The target was the FAD-binding FR-type domain of TsaB2, a putative toluene-4-sulfonate monooxygenase system reductase subunit from Comamonas testosteroni.

Target sequence: DVPVTVAAVRAVARDVLALELRHANGQPLPGASAGAHIDLALPNGLVRQYSLVNATGQATMDCYQVAVGWDANSRGGSVWIHEKLKVGQALRVSAPRNLFEMA

Starting minibinder sequence: MKRYRFRSEDERAAFALLVLNLIERRRAGLPVDPRVLARVEAVGERVVGDSPGVAEFRRNVEELKRLR

Co-folded model of the target and the binder:
Amino acid sequence: DVPVTVAAVRAVARDVLALELRHANGQPLPGASAGAHIDLALPNGLVRQYSLVNATGQATMDCYQVAVGWDANSRGGSVWIHEKLKVGQALRVSAPRNLFEMA
Amino acid sequence: MKRYRFRSEDERAAFALLVLNLIERRRAGLPVDPRVLARVEAVGERVVGDSPGVAEFRRNVEELKRLR
């Protein structure tokens, strides 16, 4: 998995937070094609999948943008993000995955 | 035309951010990925539901189309 830091949290739409994730060490992140997703490991022990909204087939990416909706039934995943997550939070993510053949 | 329902609030959230990013790029005069654009527009034409979030998404798809 990949160490990241939350560089930005923005309320962008009704019940939607946009997170910008950057490599914790300033390195480029693995790139991804459109439709790819990552697993985001939360400090509360939950792992949630999110689509990379800014993936377009780049070999590497400077950041990942993910959108987190509000779901009262998420058992703490989206609720924790909306209520507790702050800029600077260290998280771990998987490399991007999709149904394409291996690159 | 087949109806489309977002499978989760996270899926709706992803499309909400995606359409806003496309709007931002068009307003800046930057090119947009035509496959991403086509997917967003197709979903916007087919999405069902009258929640405020879905209504907001449809409005943003219409704005995106106006900016072409």

All structures here were computed, so every effect on binding is a prediction rather than a measurement.

## Candidate 1: Positions 12, 13, 18 and 52

Against the starting design, the R12M/A13Q/L18I/P52Y variant lost heavily on predicted affinity. Originally, binder R12 hydrogen-bonded to the backbone of target R14, and binder A13 nestled against target V16, A67 and V68. Binder L18 and P52 rested on target V53 and R14, respectively. The variant could not be placed reliably. Glutamine may have crowded position 13, but no mutation could be singled out.

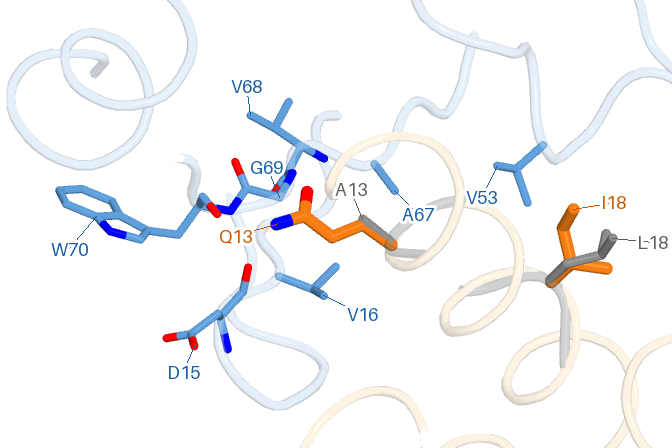
Binder A13Q/L18I overlaid on the earlier pose, with old side chains in gray, new ones in orange and target residues, including V16, V53, A67 and V68, in blue. These views use one predicted model apiece and draw its polar contacts as dashes; the text goes by what most predictions agree on, which may be fewer bonds.

## Candidate 2: Lysine at 12

R12K was evaluated for its effect on binding, and the prediction was unfavorable. Lysine kept the positive charge but lost the hydrogen bond to the target's R14 backbone, and binder E56 slipped off target A13. Arginine's reach and branched hydrogen-bonding tip probably offered something that charge alone could not.

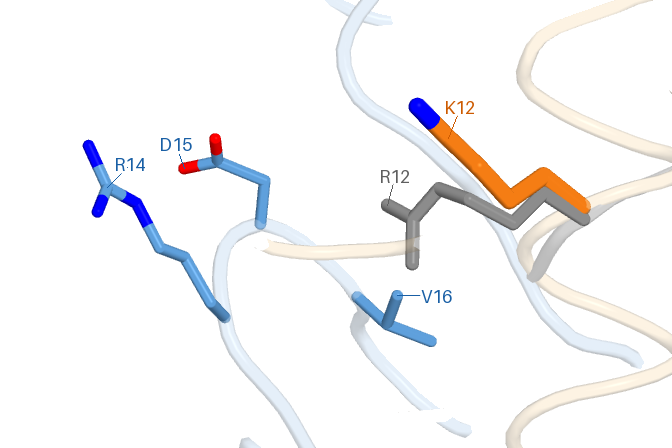
Binder R12K beside target R14, D15 and V16.

## Candidate 3: Positions 12, 16, 33 and 56

The R12D/A16K/D33T/E56V mutations sharply reduced predicted affinity. They removed both binder side chains that bonded to the target's R14 backbone, R12 and E56. Binder A16 had only grazed target A13 and V16, as had binder D33 with target T56. No dependable complex emerged, perhaps because those backbone bonds were gone.

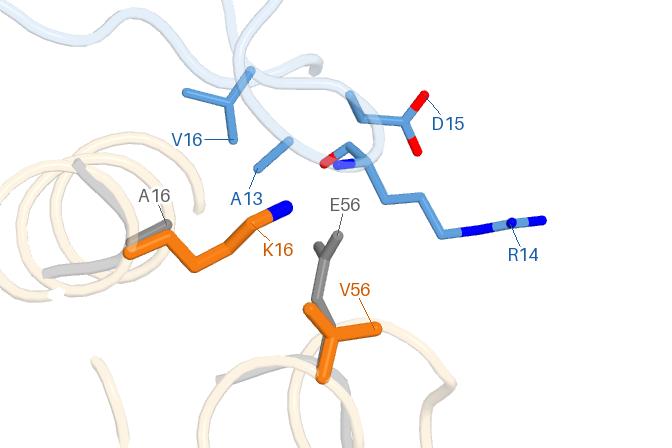
Binder A16K/E56V overlaid on the earlier pose, near target A13 through V16.

## Candidate 4: Glutamate at 10

Relative to the running best, D10E weakened the modeled association. Aspartate had formed a salt bridge with target R48, leaned on target Y50 and hydrogen-bonded to the target's G69 backbone. Glutamate, one carbon longer, kept only the Y50 contact.

The extra length apparently disturbed the binder's first helix. New salt bridges formed with target D15 and R10, but binder E9 left target W70 and approached the like-charged target D15. Binder R12 also lost its backbone bond, and binder A13 lost target V68.

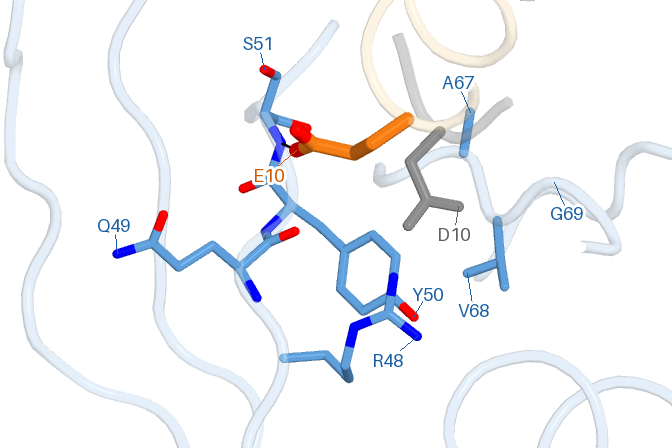
Binder D10E with target R48, Y50 and G69.

## Candidate 5: Methionine at 13

Against the running best, A13M lost by a wide margin on predicted affinity. Alanine's methyl group had fitted against target V16, A67 and V68, whereas methionine left the binder without a credible docking position. The helix likely lay too close to the target's strands here to admit a long side chain.

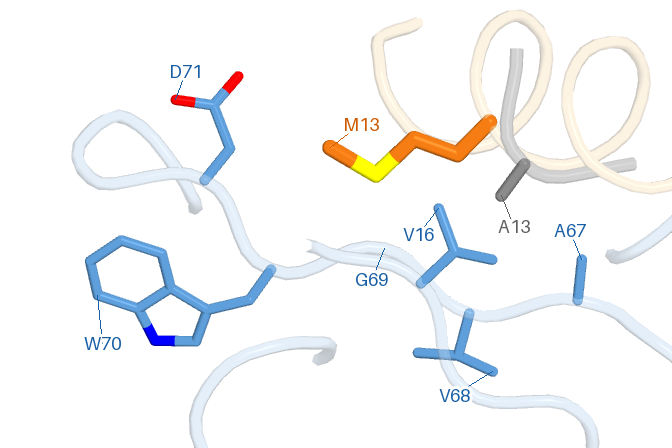
Binder A13M with target V16, A67 and V68.

## Candidate 6: Serine at 9

The computed verdict on E9S was favorable for binding. Glutamate had rested on target W70, while serine settled against neighboring G69. Since glycine leaves the backbone exposed, a small, uncharged partner may have suited that surface better. E9S was carried forward in the new running best.

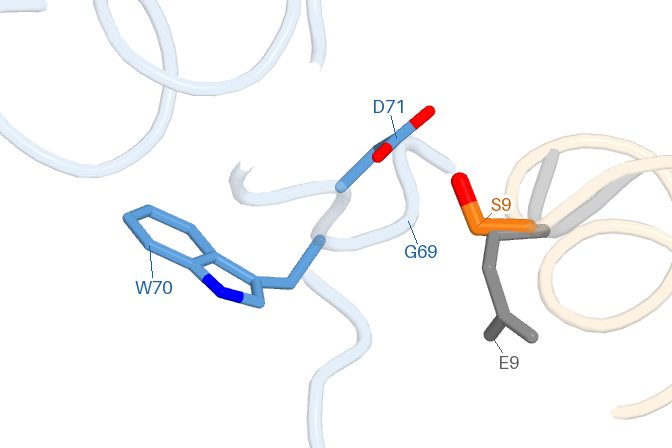
Binder E9S beside target G69, W70 and D71.

## Candidate 7: Glutamine at 10

The D10Q mutation reduced predicted affinity for the target. In the running best, binder D10 no longer bridged to target R48, but it still touched target Y50 and bonded to the G69 backbone. Glutamine preserved both contacts, although binder A13 lost target V68. The contacts did not clearly explain the decline.

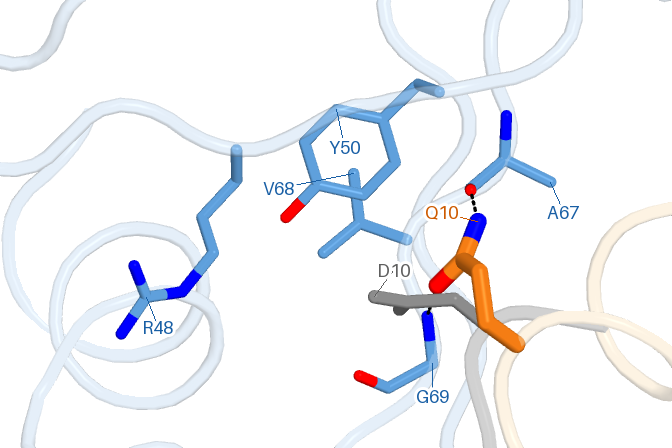
Binder D10Q with target R48, Y50, V68 and G69.

## Candidate 8: Positions 17, 18, 21 and 33

Relative to the running best, L17G/L18V/N21D/D33L greatly weakened the modeled association. Binder L17 had covered target A18, V53 and A67, with binder L18 also on V53 and binder N21 hydrogen-bonded to target Q65. The variant had no trustworthy bound arrangement. Glycine both removes hydrophobic packing and tends to loosen helices, making it a plausible but unproven cause.

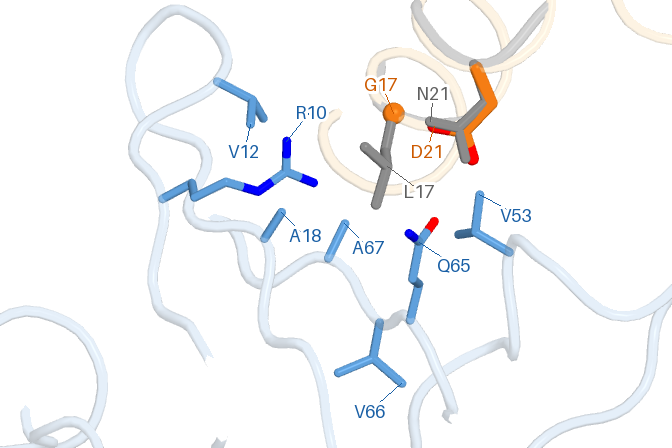
Binder L17G/N21D overlaid on the earlier pose, near target A18, V53, Q65 and A67.

## Candidate 9: Positions 10, 18, 39 and 45

The D10Q/L18Q/R39Q/E45R variant lost to the running best on predicted affinity. Binder Q10 and S9 added hydrogen bonds to the target backbone at A67 and W70, respectively, while binder A13 again lost target V68. Binder Q18 still met target V53, though a polar amide is a less natural partner for valine. Binder positions 39 and 45 made no lasting target contact before or after. Extra hydrogen bonds did not guarantee a gain.

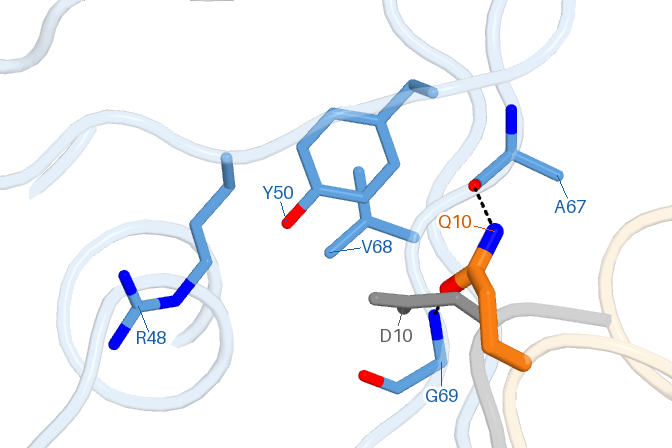
Binder D10Q with target Y50, A67, V68 and G69.

## Candidate 10: Positions 10, 14, 33 and 56

D10V/A14M/D33S/E56G was assessed for binding, and the prediction was strongly unfavorable. Valine and glycine lack the groups that binder D10 and E56 had used to bond to the target backbone at G69 and R14. Methionine added bulk where binder A14 had skimmed target S51, V53 and A67. The binder's placement became uncertain, and the four effects could not be separated.

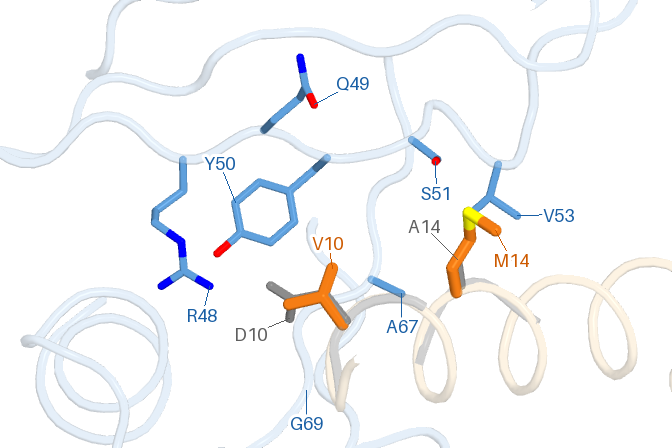
Binder D10V/A14M overlaid on the earlier pose, near target Y50, S51, V53 and G69.

## Candidate 11: Positions 14, 18, 45 and 60

The A14E/L18A/E45R/N60R mutations enhanced predicted affinity. Binder E14 now pressed against target S51 and hydrogen-bonded to it, where alanine had hardly reached. On the third helix, binder R60 bonded to the target's V12 backbone from a previously idle position. Binder E24 also gained a salt bridge with target R10.

Meanwhile, binder A18 gave up most of leucine's contact with target V53, and binder R45 found no steady partner. The new polar contacts plausibly outweighed the lost packing, though the credit belonged to the set. All four mutations joined E9S in the running best.

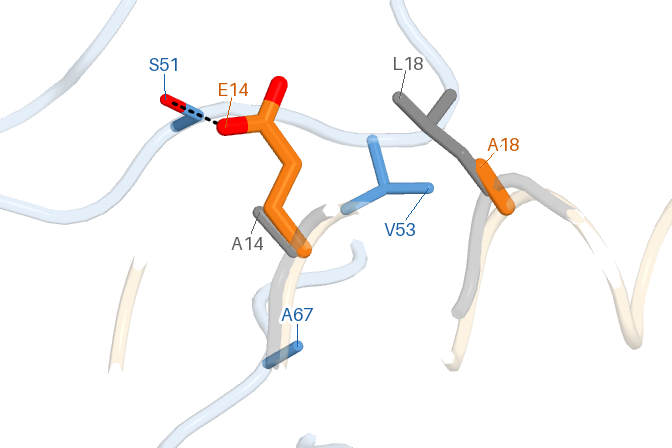
Binder A14E/L18A with target S51, V53 and A67.

## Candidate 12: Glutamine at 10 revisited

Relative to the new running best, D10Q left the modeled association essentially unchanged. Glutamine kept aspartate's contacts and added a bond to the target's A67 backbone. Binder L17 gained target Q65 and V66, while binder S9 lost target G69 and binder A13 lost target A67 and V68. These shifts may have balanced out, suggesting that glutamine's cost depended on the surrounding sequence. Binder D10 stayed.

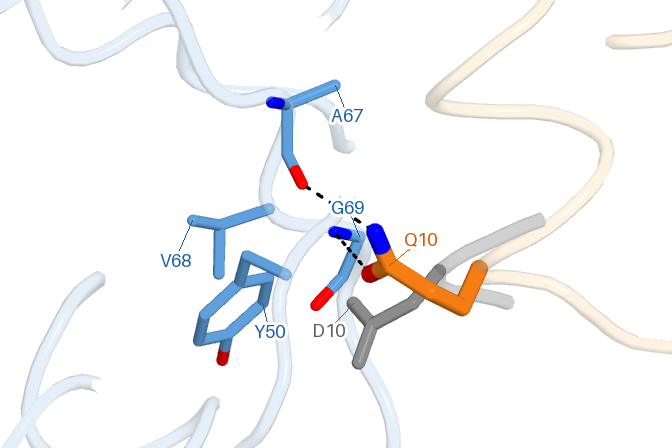
Binder D10Q beside target Y50 and A67 through G69.

## Candidate 13: Positions 9, 10, 17 and 18

Against the running best, S9Y/D10M/L17M/A18Y lost badly on predicted affinity. Tyrosines replaced small residues facing target G69 and V53, and methionine removed binder D10's hydrogen-bonding group. Binder L17, which by now spanned target V12, A18, V53 and A67, gave way to a more flexible side chain. No convincing complex formed, possibly because the helix face had become too bulky.

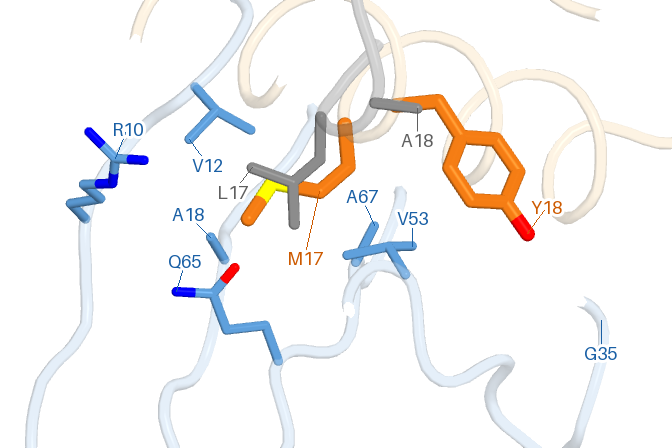
Binder L17M/A18Y with target V12, A18, V53 and A67.

## Candidate 14: Positions 9, 12, 20 and 33

For S9L/R12Y/L20W/D33Y, the binding prediction was very unfavorable. Yet every new side chain found target partners: L9 met G69 and D71, Y12 met V16, W20 met R10 and V12, and Y33 met T56. However, the bond to the target's R14 backbone disappeared, binder D10 lost target Y50 and G69, and binder A13 lost target V68. Broader packing apparently could not replace those interactions.

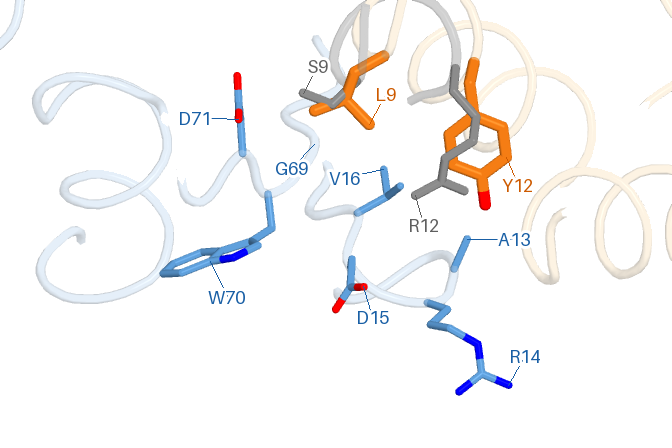
Binder S9L/R12Y with target R14, V16, G69 and D71.

## Candidate 15: Serine at 33

The D33S mutation steeply reduced predicted affinity. Both versions of this binder loop residue only brushed target T56, so local contacts did not explain the drop. Farther away, binder R12 traded its backbone bond for a salt bridge with target D15, and binder L17 and P52 lost target V12 and R14, respectively. Aspartate may have helped indirectly, by supporting the binder's shape.

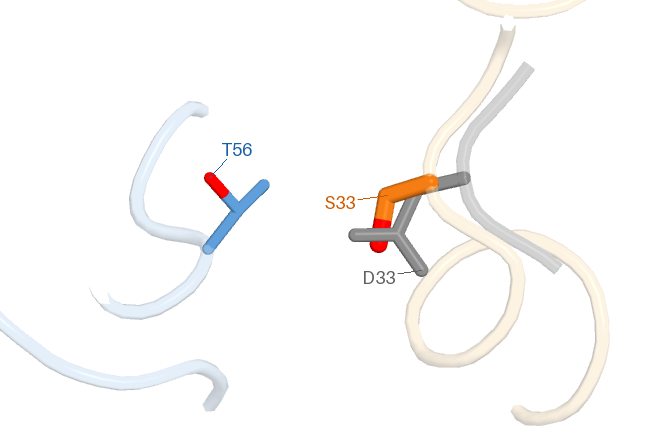
Binder D33S beside target T56.

## Candidate 16: Positions 10, 12, 19 and 51

Relative to the running best, D10Q/R12Y/V19A/S51D weakened the computed association. Binder Q10 again added a bond to the target's A67 backbone, and binder Y12 lay against target V16. Both hydrogen bonds to the target's R14 backbone vanished, a plausible cost, as did the contacts of binder S9 with target G69 and binder A13 with target V68. Binder positions 19 and 51 had no stable target partners either way.

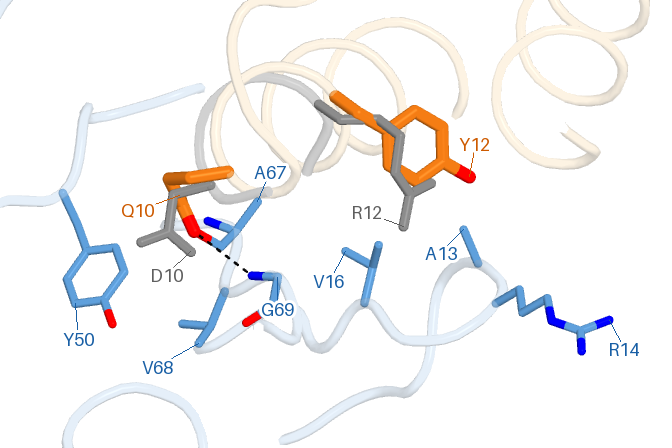
Binder D10Q/R12Y with target R14, V16, Y50, A67 and G69.

## What this target wants from a binder

The overall best was candidate 11, carrying E9S/A14E/L18A/E45R/N60R. It was predicted to bind far better than the starting design, with a confidently modeled interface.

Final sequence: MKRYRFRSSDERAEFALAVLNLIERRRAGLPVDPRVLARVEAVGRRVVGDSPGVAEFRRRVEELKRLR

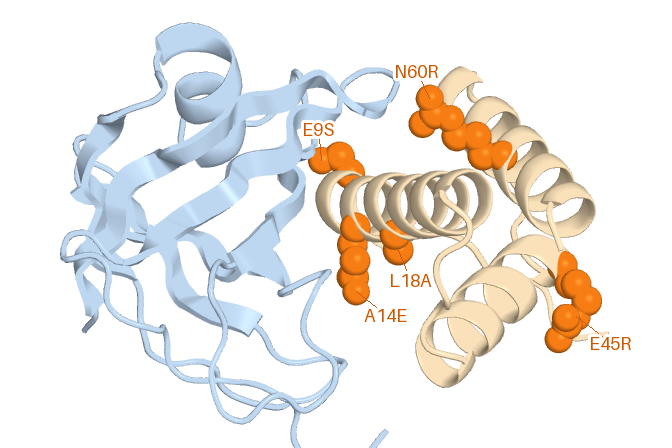
The whole final complex, with the target in pale blue, the binder in pale orange and side chains changed from the start as orange spheres.

The predictions favor a first helix that lies close to the target's strands. Its hydrophobic center is a small alanine at binder position 13, against target V16, A67 and V68, followed by leucines at 17 and 20 that share target V12. Polar residues surround it: binder S9 sits on target G69, D10 meets target Y50 and the G69 backbone, E14 bonds to target S51, N21 bonds to target Q65, and E24 pairs with target R10.

They also favor hydrogen bonds to exposed target backbone, from binder R12 and E56 to R14 and from binder R60 to V12, with binder P52 resting on target R14. Several of these roles, including those of binder E14 and R60, were never tested in isolation.

The single mutations argue against methionine at binder position 13, lysine at 12, glutamate at 10 and serine at 33, while glutamine at 10 was neutral at best. The combinations further caution against loading the binding face with bulky residues or giving up its bonds to the target backbone, even in exchange for new packing.